User: The target is a BolA family transcriptional regulator from a Marinimicrobia bacterium.

Target sequence: MISEIEDLIKSKMNIVKISIADFSNNHKNHPGNSGGGHYQAVIISDDFKGLSLLERHKKIYSILGDLMQNEIHAFSMKTYTSDEFKNLDAQN

Starting nanobody: EVQLVESGGGLVQPGRSLTLSCAASGFISSFDNLGWYRQAPGKQRELVAAIILLIPNMADSVKGRFTISRDNAKNSIYLQMNSLRPEDTALYYCAASDYSTRKSYWGQGTQVTVSS

Computed backbone of the complex, before any changes:
């Protein structure tokens, strides 16, 4: 599933780097959990330049499309441009 | 070829702390994801904490109690486990994945047992 998500996003955006971790098994006992996946991602793309955080998230959710209805229960993300991520790396 | 070796597990009382260490034979700075997984008897393996492209992320069940960190100079990844509970009892595995090769590497695991 992770490779499918990565490939879909890469097919629609110019991705500098993307990495996704699967936390699905931590949530299987929650009420309303139908067994869909819980993912956390870090996405670096200069296609985010000029977009608000909300606009970036909407762009990603739009790309994921039907996966968000059928395969993904939750998709949490942190989005960066190359310059934004470079500033984070320098602080570390 | 990268080898990962976990250490620091043991038997501890509830409420106590442990620090797990994972030593790597290769450069951990080359990996996109560094993580700690655990597997309790009769349960599926679960991701407990990960450093995703330098960003630490914790499973909800351990948030506020566990902290993941890395030391590139020592080629090591750590899991600080505080306020341990019996439900944290599991075999804990270190894992690393490489973006460019799509390869994952796993350690053999270290046992953590939380019991009175």
């Amino acid at each position: 599933m992770i490779s499918e998500i990565e490939d879909l996003i890469k097919s629609k955006m110019n991705i500098v780097k993307i990495s996704i971790a699967d936390f699905s098994n931590n949530h299987k006992n929650h009420p309303g959990n139908s067994g869909g996946g819980h993912y956390q991602a870090v996405i670096i793309s200069d296609d985010f330049k000029g977009l608000s955080l909300l606009e970036r998230h909407k762009k990603i959710y739009s790309i994921l499309g039907d996966l968000m209805q059928n395969e993904i229960h939750a998709f949490s993300m942190k989005t960066y441009t190359s310059d934004e991520f470079k500033n984070l790396d320098a602080q570390n | 070829e990268v080898q990962l070796v976990e250490s620091g597990g043991g038997l501890v009382q509830p409420g106590r702390s442990l620090t797990l260490s994972c030593a790597a034979s290769g450069f951990i700075s080359s990996f996109d994801n560094l993580g700690w997984y655990r597997q309790a008897p009769g349960k599926q393996r679960e991701l407990v904490a990960a450093i995703i492209l330098l960003i630490p992320n914790m499973a909800d069940s351990v948030k506020g109690r566990f902290t993941i960190s890395r030391d590139n100079a020592k080629n090591s990844i750590y899991l600080q486990m505080n306020s341990l509970r019996p439900e944290d009892t599991a075999l804990y595995y270190c894992a690393a994945s490489d973006y460019s090769t799509r390869k994952s590497y796993w350690g053999q695991g270290t046992q953590v047992t939380v019991s009175s």

All structures and binding effects here are computed predictions, not experimental measurements.

The first step is L53R, numbering sequentially along each chain. In the binder's CDR2, L53 rests against target K17, I18, S19 and V42. Would the edit change binding?

Reply: Yes, predicted binding is far weaker. R53 has no reliable placement, so contacts cannot explain the loss. Plausibly, a positive charge is unwelcome between target K17 and nonpolar V42. The starting design remains the parent sequence.

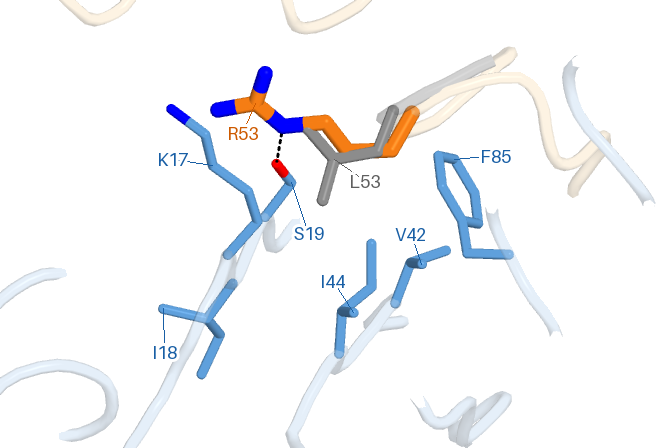
L53R beside target K17, I18, S19 and V42, with the old side chain gray, the new one orange and target residues blue. Each close-up shows one of several predicted models, with close polar atoms joined by dashes; some don't hold up in repeat predictions, and the text doesn't count them.

User: A50 in CDR2 just grazes target A21 and F23. Does A50W raise, lower or preserve binding?

Reply: It lowers predicted binding and is dropped. The modelled arrangement is uncertain, but a space that accommodates alanine's methyl group may be too shallow for tryptophan's rings.

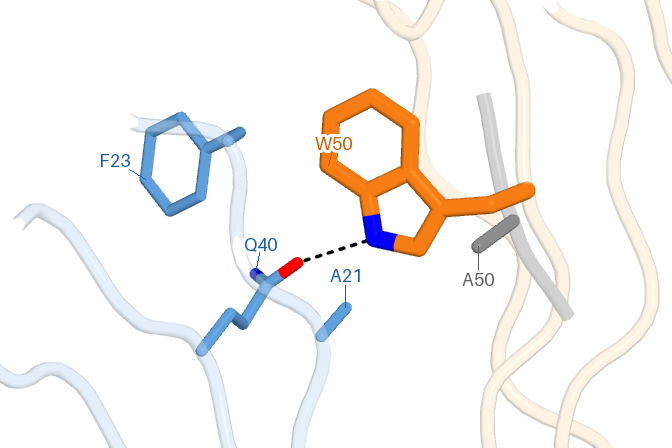
A50W with target A21, F23 and Q40.

User: D32 in CDR1 forms a salt bridge with target K17. How would you describe the impact of D32T?

Reply: Negligible, by prediction, so D32 stays. Threonine loses the bridge and only brushes target S19. Binder P56 and M58 gain backbone hydrogen bonds to target K78 and Q40, while packing on Q40 recedes. The bridge may be worth little, or these shifts may compensate.

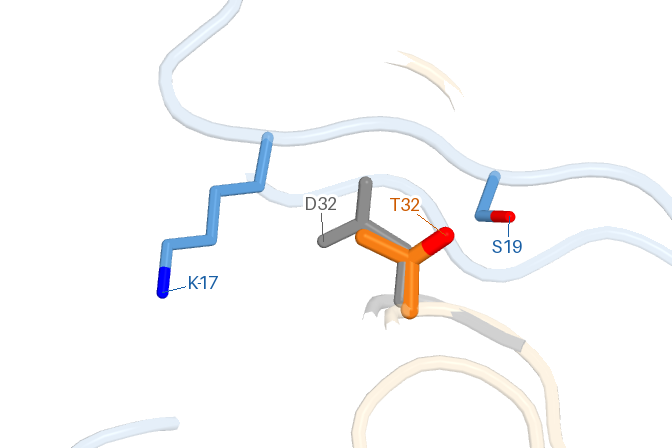
D32T near target K17 and S19.

User: R102 in CDR3 lightly touches target E6. Is R102K an improvement over the parent sequence?

Reply: No, it is predicted to be on par and is not kept. Lysine hydrogen-bonds to target S3, but exchanging one flexible positive side chain for another seems to matter little here.

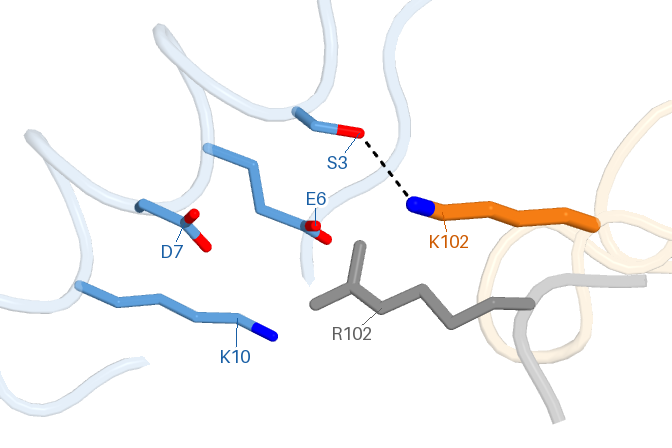
R102K with target S3, E6, D7 and K10.

User: S30 in CDR1 has no stable target contact, and M58 in CDR2 skims target F23 and Q40. Are S30R and M58Y together likely to be harmful?

Reply: No, the pair is computed to be neutral, and neither edit carries forward. R30 finds no lasting partner. Y58 hydrogen-bonds to target Q40 through its backbone, which needs no particular side chain. Binder N57 gains a bond to target K78, while binder I52 loses its packing on Q40.

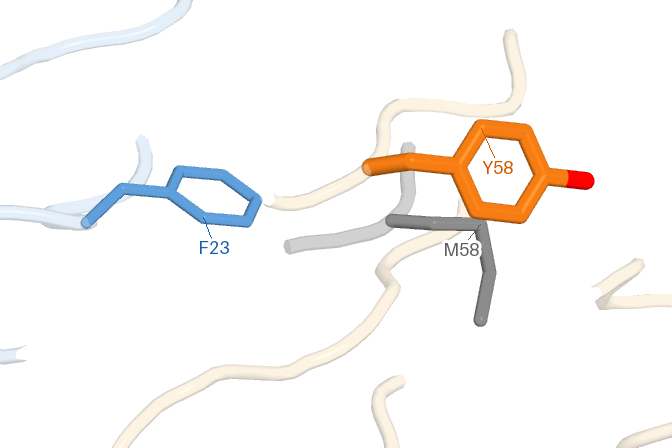
M58Y beside target F23.

User: Back to binder L53, against target K17, I18, S19 and V42. Could L53Y give a tighter hold?

Reply: No, the predicted hold is looser, so leucine stays. No dependable bound arrangement emerges to show why. The larger, stiffer ring may be awkward to seat in this parent sequence.

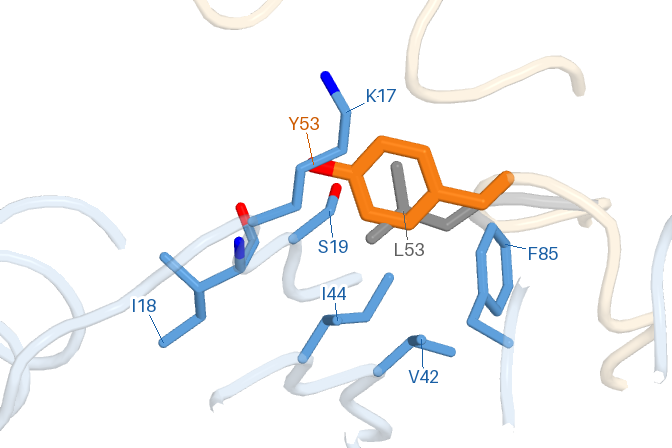
L53Y among target K17, I18, S19, V42, I44 and F85.

User: I55 in CDR2 nestles against target V42, K78 and Y80. Would I55V bind any differently?

Reply: No, essentially no differently in the prediction, and I55 is retained. Valine reaches the same residues, and the backbones of binder P56 and M58 bond to target K78 and Q40. A smaller branched hydrophobic residue apparently suffices.

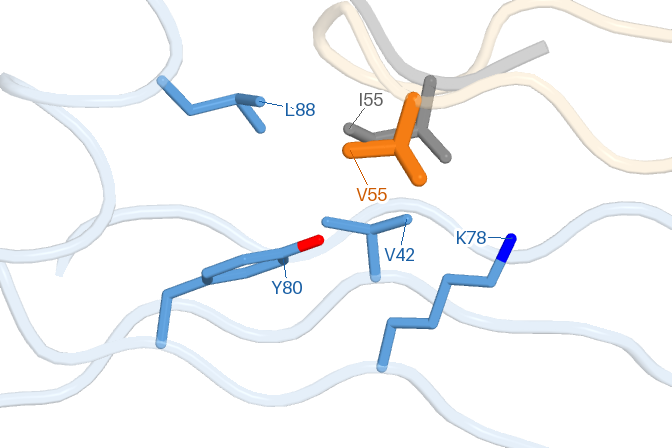
I55V with target V42, K78, Y80 and L88.

User: Y99 in CDR3 lies against target K10 and hydrogen-bonds to it. Does Y99D raise, lower or preserve binding?

Reply: It raises predicted binding, and Y99D joins the parent sequence. Aspartate hydrogen-bonds to target S19, although it sits near the like charge of target E6. In CDR2, I55 gains contact with target F85, and P56 and N57 bond to target K78. The new bond to the strand and the resettled CDR2 may outweigh the repulsion.

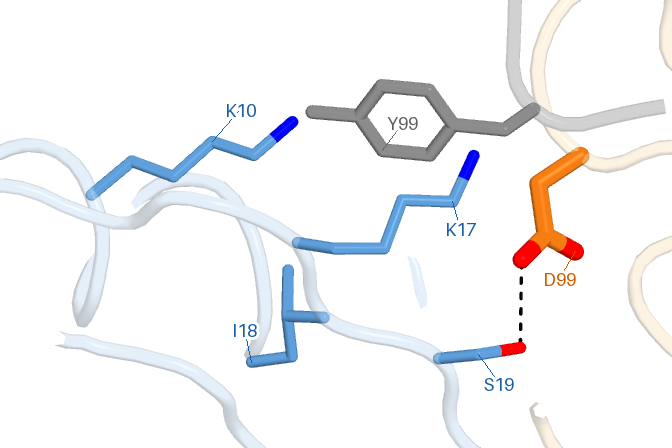
Y99D near target K10, K17, I18 and S19.

User: This step pairs L53F with D99Y. Binder L53 contacts target K17, I18, S19 and V42, while D99 bonds to target S19 near E6. What is the impact?

Reply: Negative, by prediction, so both are discarded. F53 keeps leucine's contacts and adds target I44 and F85, but Y99 only grazes target E6 and I18. Binder D32 loses its salt bridge, and I52 loses some packing. Undoing the helpful Y99D could account for the decline, so phenylalanine cannot be judged separately.

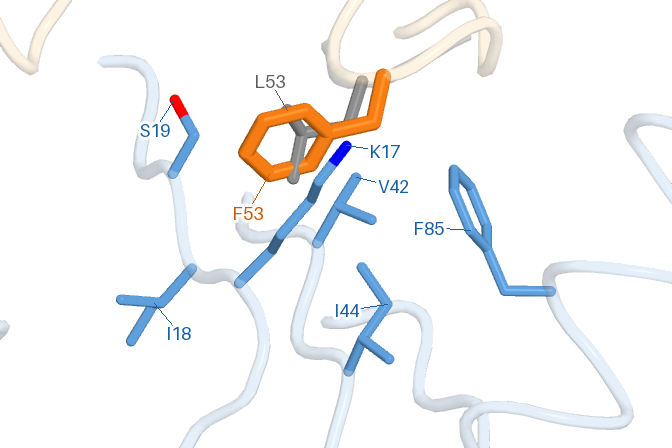
L53F among target K17, I18, S19, V42, I44 and F85.

User: A59 in CDR2 sits against target F23. Is A59V an improvement?

Reply: No, it is a predicted setback, and alanine stays. Valine touches target F23 and N26, but binder I55 loses target F85, and binder P56 and N57 lose their bonds to target K78. The added bulk may nudge the preceding stretch of CDR2 out of place.

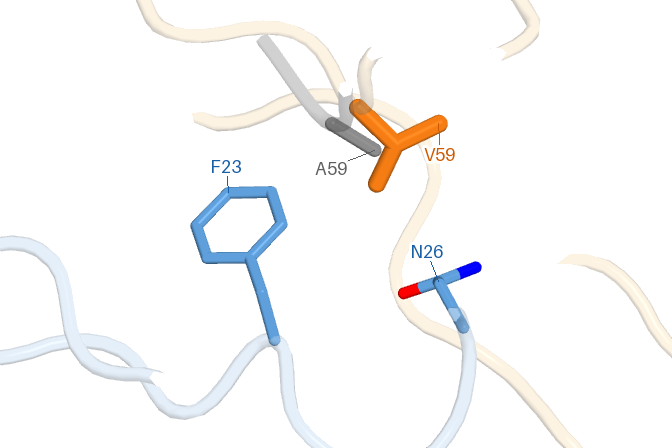
A59V beside target F23 and N26.

User: In CDR2, L54 contacts target F85 and D89, and I55 contacts target V42, K78, Y80 and F85. Is combining L54M and I55L likely to be harmful?

Reply: No, it is expected to be neutral, leaving the parent sequence unchanged. M54 keeps F85 but loses D89, while L55 keeps all but F85. Both remain hydrophobic, which probably preserves the essential packing.

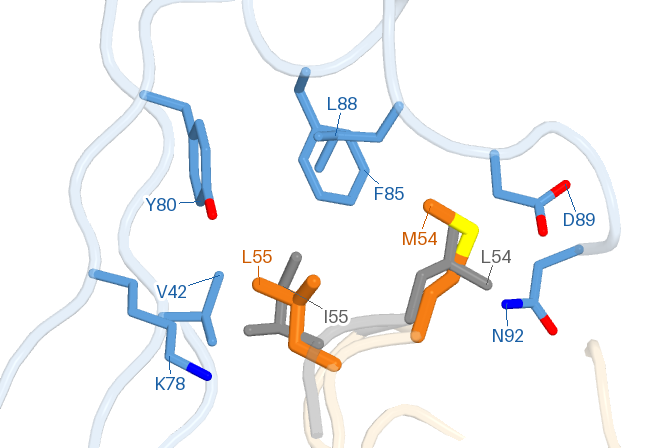
L54M and I55L with target V42, K78, Y80, F85, L88 and D89.

User: Binder L53 still meets target K17, I18, S19 and V42. With D99 in place, could L53Y tighten the hold?

Reply: No, the modelled hold stays similar, and L53 remains. Tyrosine keeps those contacts, adds target F85 and hydrogen-bonds to the I18 backbone. However, binder D32 loses its salt bridge, and binder I52 loses target S19 and A21, perhaps cancelling the gains. The same edit fares worse alongside Y99, so tolerance for the ring seems to depend on the rest of the binder.

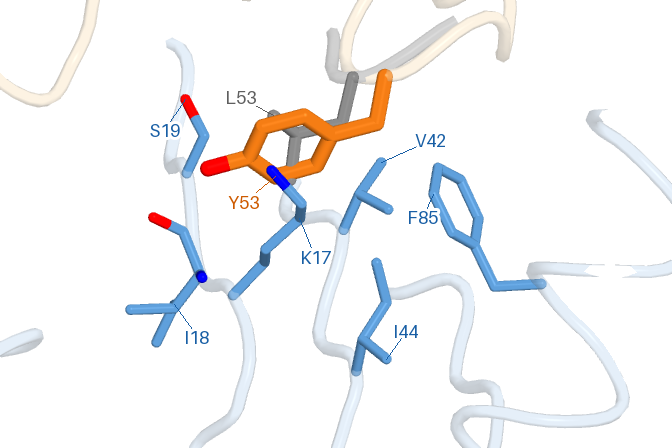
L53Y with target K17, I18, S19, V42, I44 and F85.

User: Binder L54 leans on F85 and D89 in a target helix. Would L54I bind any differently?

Reply: Yes, more strongly by prediction, and L54I is carried forward. Isoleucine keeps both contacts and adds target L88. Binder L53 now touches F85 in place of I55, and binder D99 and R102 settle against target S19 and S3. Since the two side chains are isomers, shape is the likely reason: branching nearer the backbone may suit this helix face.

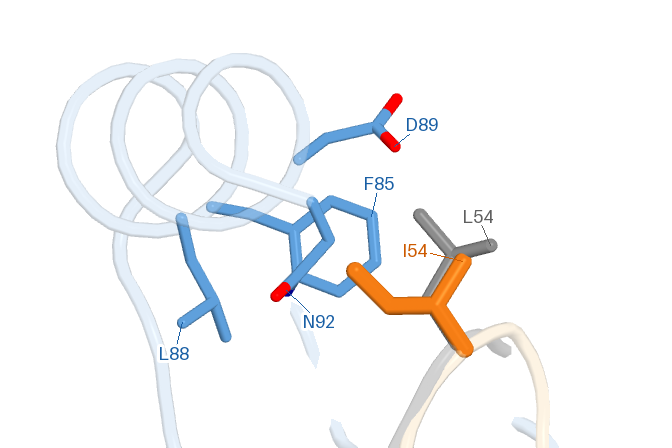
L54I beside target F85, L88, D89 and N92.

User: N57 in CDR2 lies against target F23 and Q40. Does N57G raise, lower or preserve binding?

Reply: It raises computed binding and enters the parent sequence. Glycine hardly reaches either residue, while binder framework Q44 gains a hydrogen bond to target K28. The local contacts do not explain the gain, though glycine may relieve crowding or backbone strain.

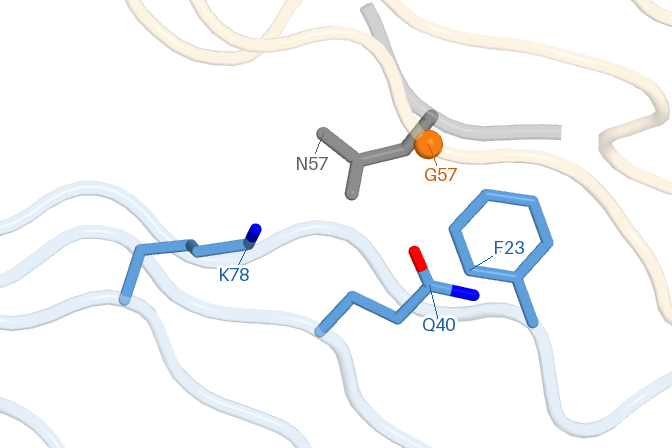
N57G near target F23, Q40 and K78.

User: Binder A59 now touches both F23 and N26 of the target. How would you describe the impact of A59I?

Reply: Negative, the prediction suggests, so it is set aside. Isoleucine reaches no new partner, while binder D32 and E46 lose packing on target K17 and N25, respectively. As with valine, a larger branched side chain seems to disturb the fit elsewhere.

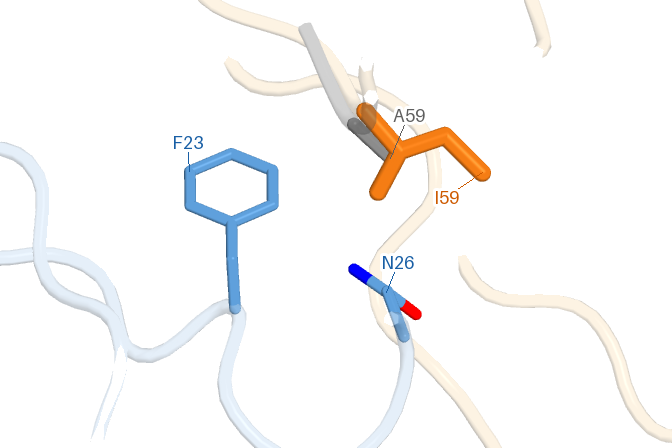
A59I with target F23 and N26.

User: Binder I55 rests on target V42, K78 and Y80. Is I55P an improvement?

Reply: No, predicted binding falls sharply, and I55 stays. There is no trustworthy structure to inspect. Valine and leucine both appear tolerated here, so the likely trouble is proline's ring, which constrains the backbone and removes its amide hydrogen.

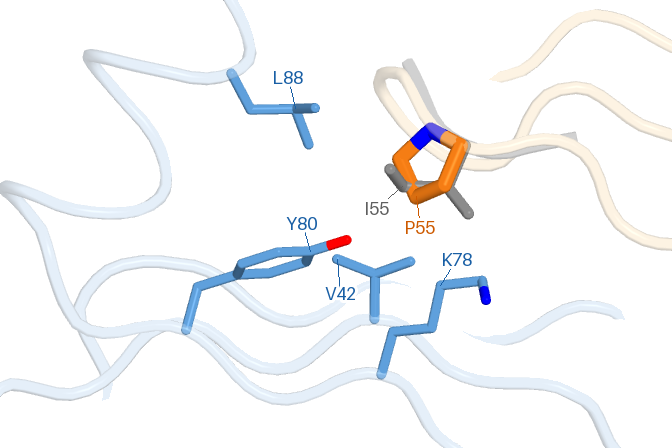
I55P beside target V42, K78, Y80 and L88.

User: N33 in CDR1 hydrogen-bonds to target S19, and R102 in CDR3 to target S3. Are N33I and R102S together likely to be harmful?

Reply: No, they are predicted to be beneficial, and both join the parent sequence. I33 settles against target A21, S102 has no persistent contact, and binder D32 loses packing on target K17. A nonpolar contact may be worth more than hydrogen bonds that compete with water, but neither edit can be credited alone.

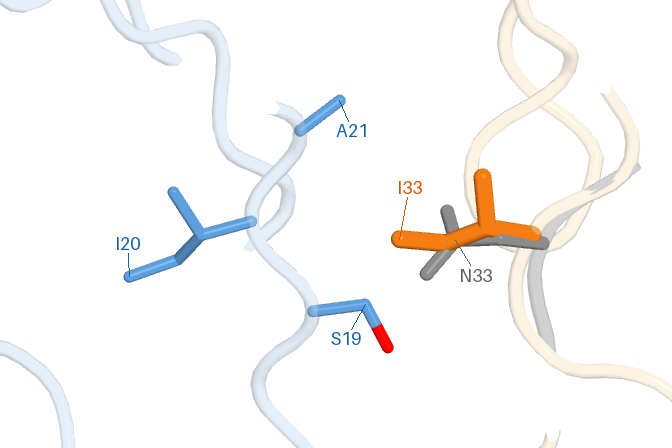
N33I with target S19, I20 and A21.

User: I52 in CDR2 covers target S19, A21, Q40 and V42. Could I52H give a tighter hold?

Reply: No, the predicted hold is far looser, so isoleucine stays. Histidine hydrogen-bonds to S19 and touches target I20, A21 and V42, but gives up Q40. Binder I33 loses target A21, and binder L53 loses target S19 and V42. A flat, polar ring probably disrupts the hydrophobic cluster on these strands.

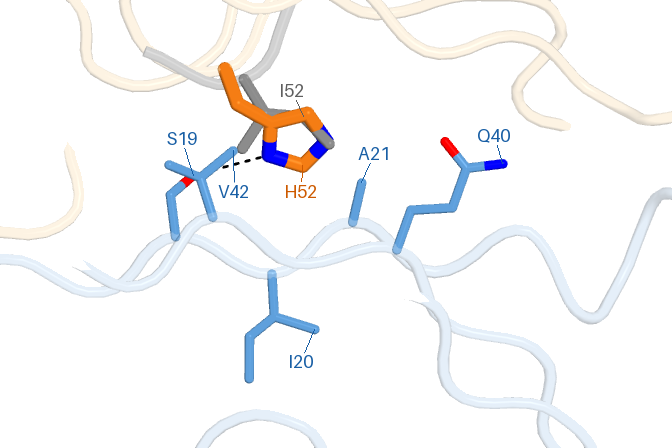
I52H among target S19, I20, A21, Q40 and V42.

User: Which design comes out best overall?

Reply: The one carrying N33I, L54I, N57G, Y99D and R102S. It is predicted to bind far better than the start, with a confidently modelled interface.

Its sequence: EVQLVESGGGLVQPGRSLTLSCAASGFISSFDILGWYRQAPGKQRELVAAIILIIPGMADSVKGRFTISRDNAKNSIYLQMNSLRPEDTALYYCAASDDSTSKSYWGQGTQVTVSS

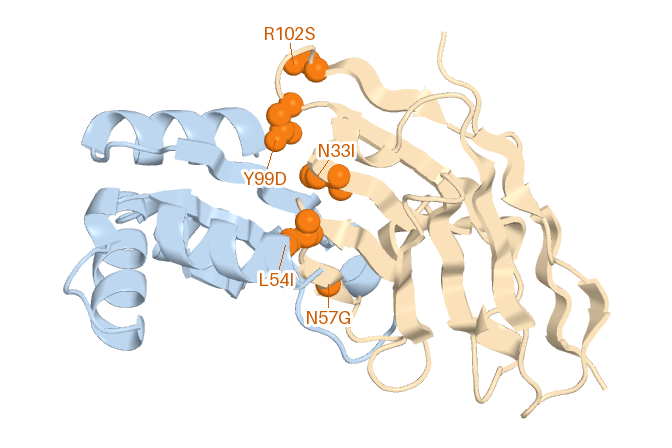
The final complex, with the target pale blue, the binder pale orange and side chains that differ from the start as orange spheres.

User: What does this target want from a binder?

Reply: The predictions favor an aliphatic cluster in CDR2. Binder I52 and L53 cover the target strands around S19 and V42, I54 meets target helix residues F85, L88 and D89, and I55 lies on target V42 and Y80. Position 55 also accepts valine, or leucine when paired with M54.

Near target F23, they favor small binder residues: alanine at 50 and 59, and glycine at 57. They prefer aspartate to tyrosine at 99, bonding to target S19, and favor I33 and S102 as a pair. The salt bridge from binder D32 appears dispensable. Framework residues 43 to 46, D60 and S61 add largely polar contacts along target N25 to H30, though no step tests them.

The edits to avoid most, by prediction, are histidine at 52, arginine at 53 and proline at 55, followed by added bulk at 50 or 59. Aromatic rings at 53 show no predicted advantage, even when they touch more of the target.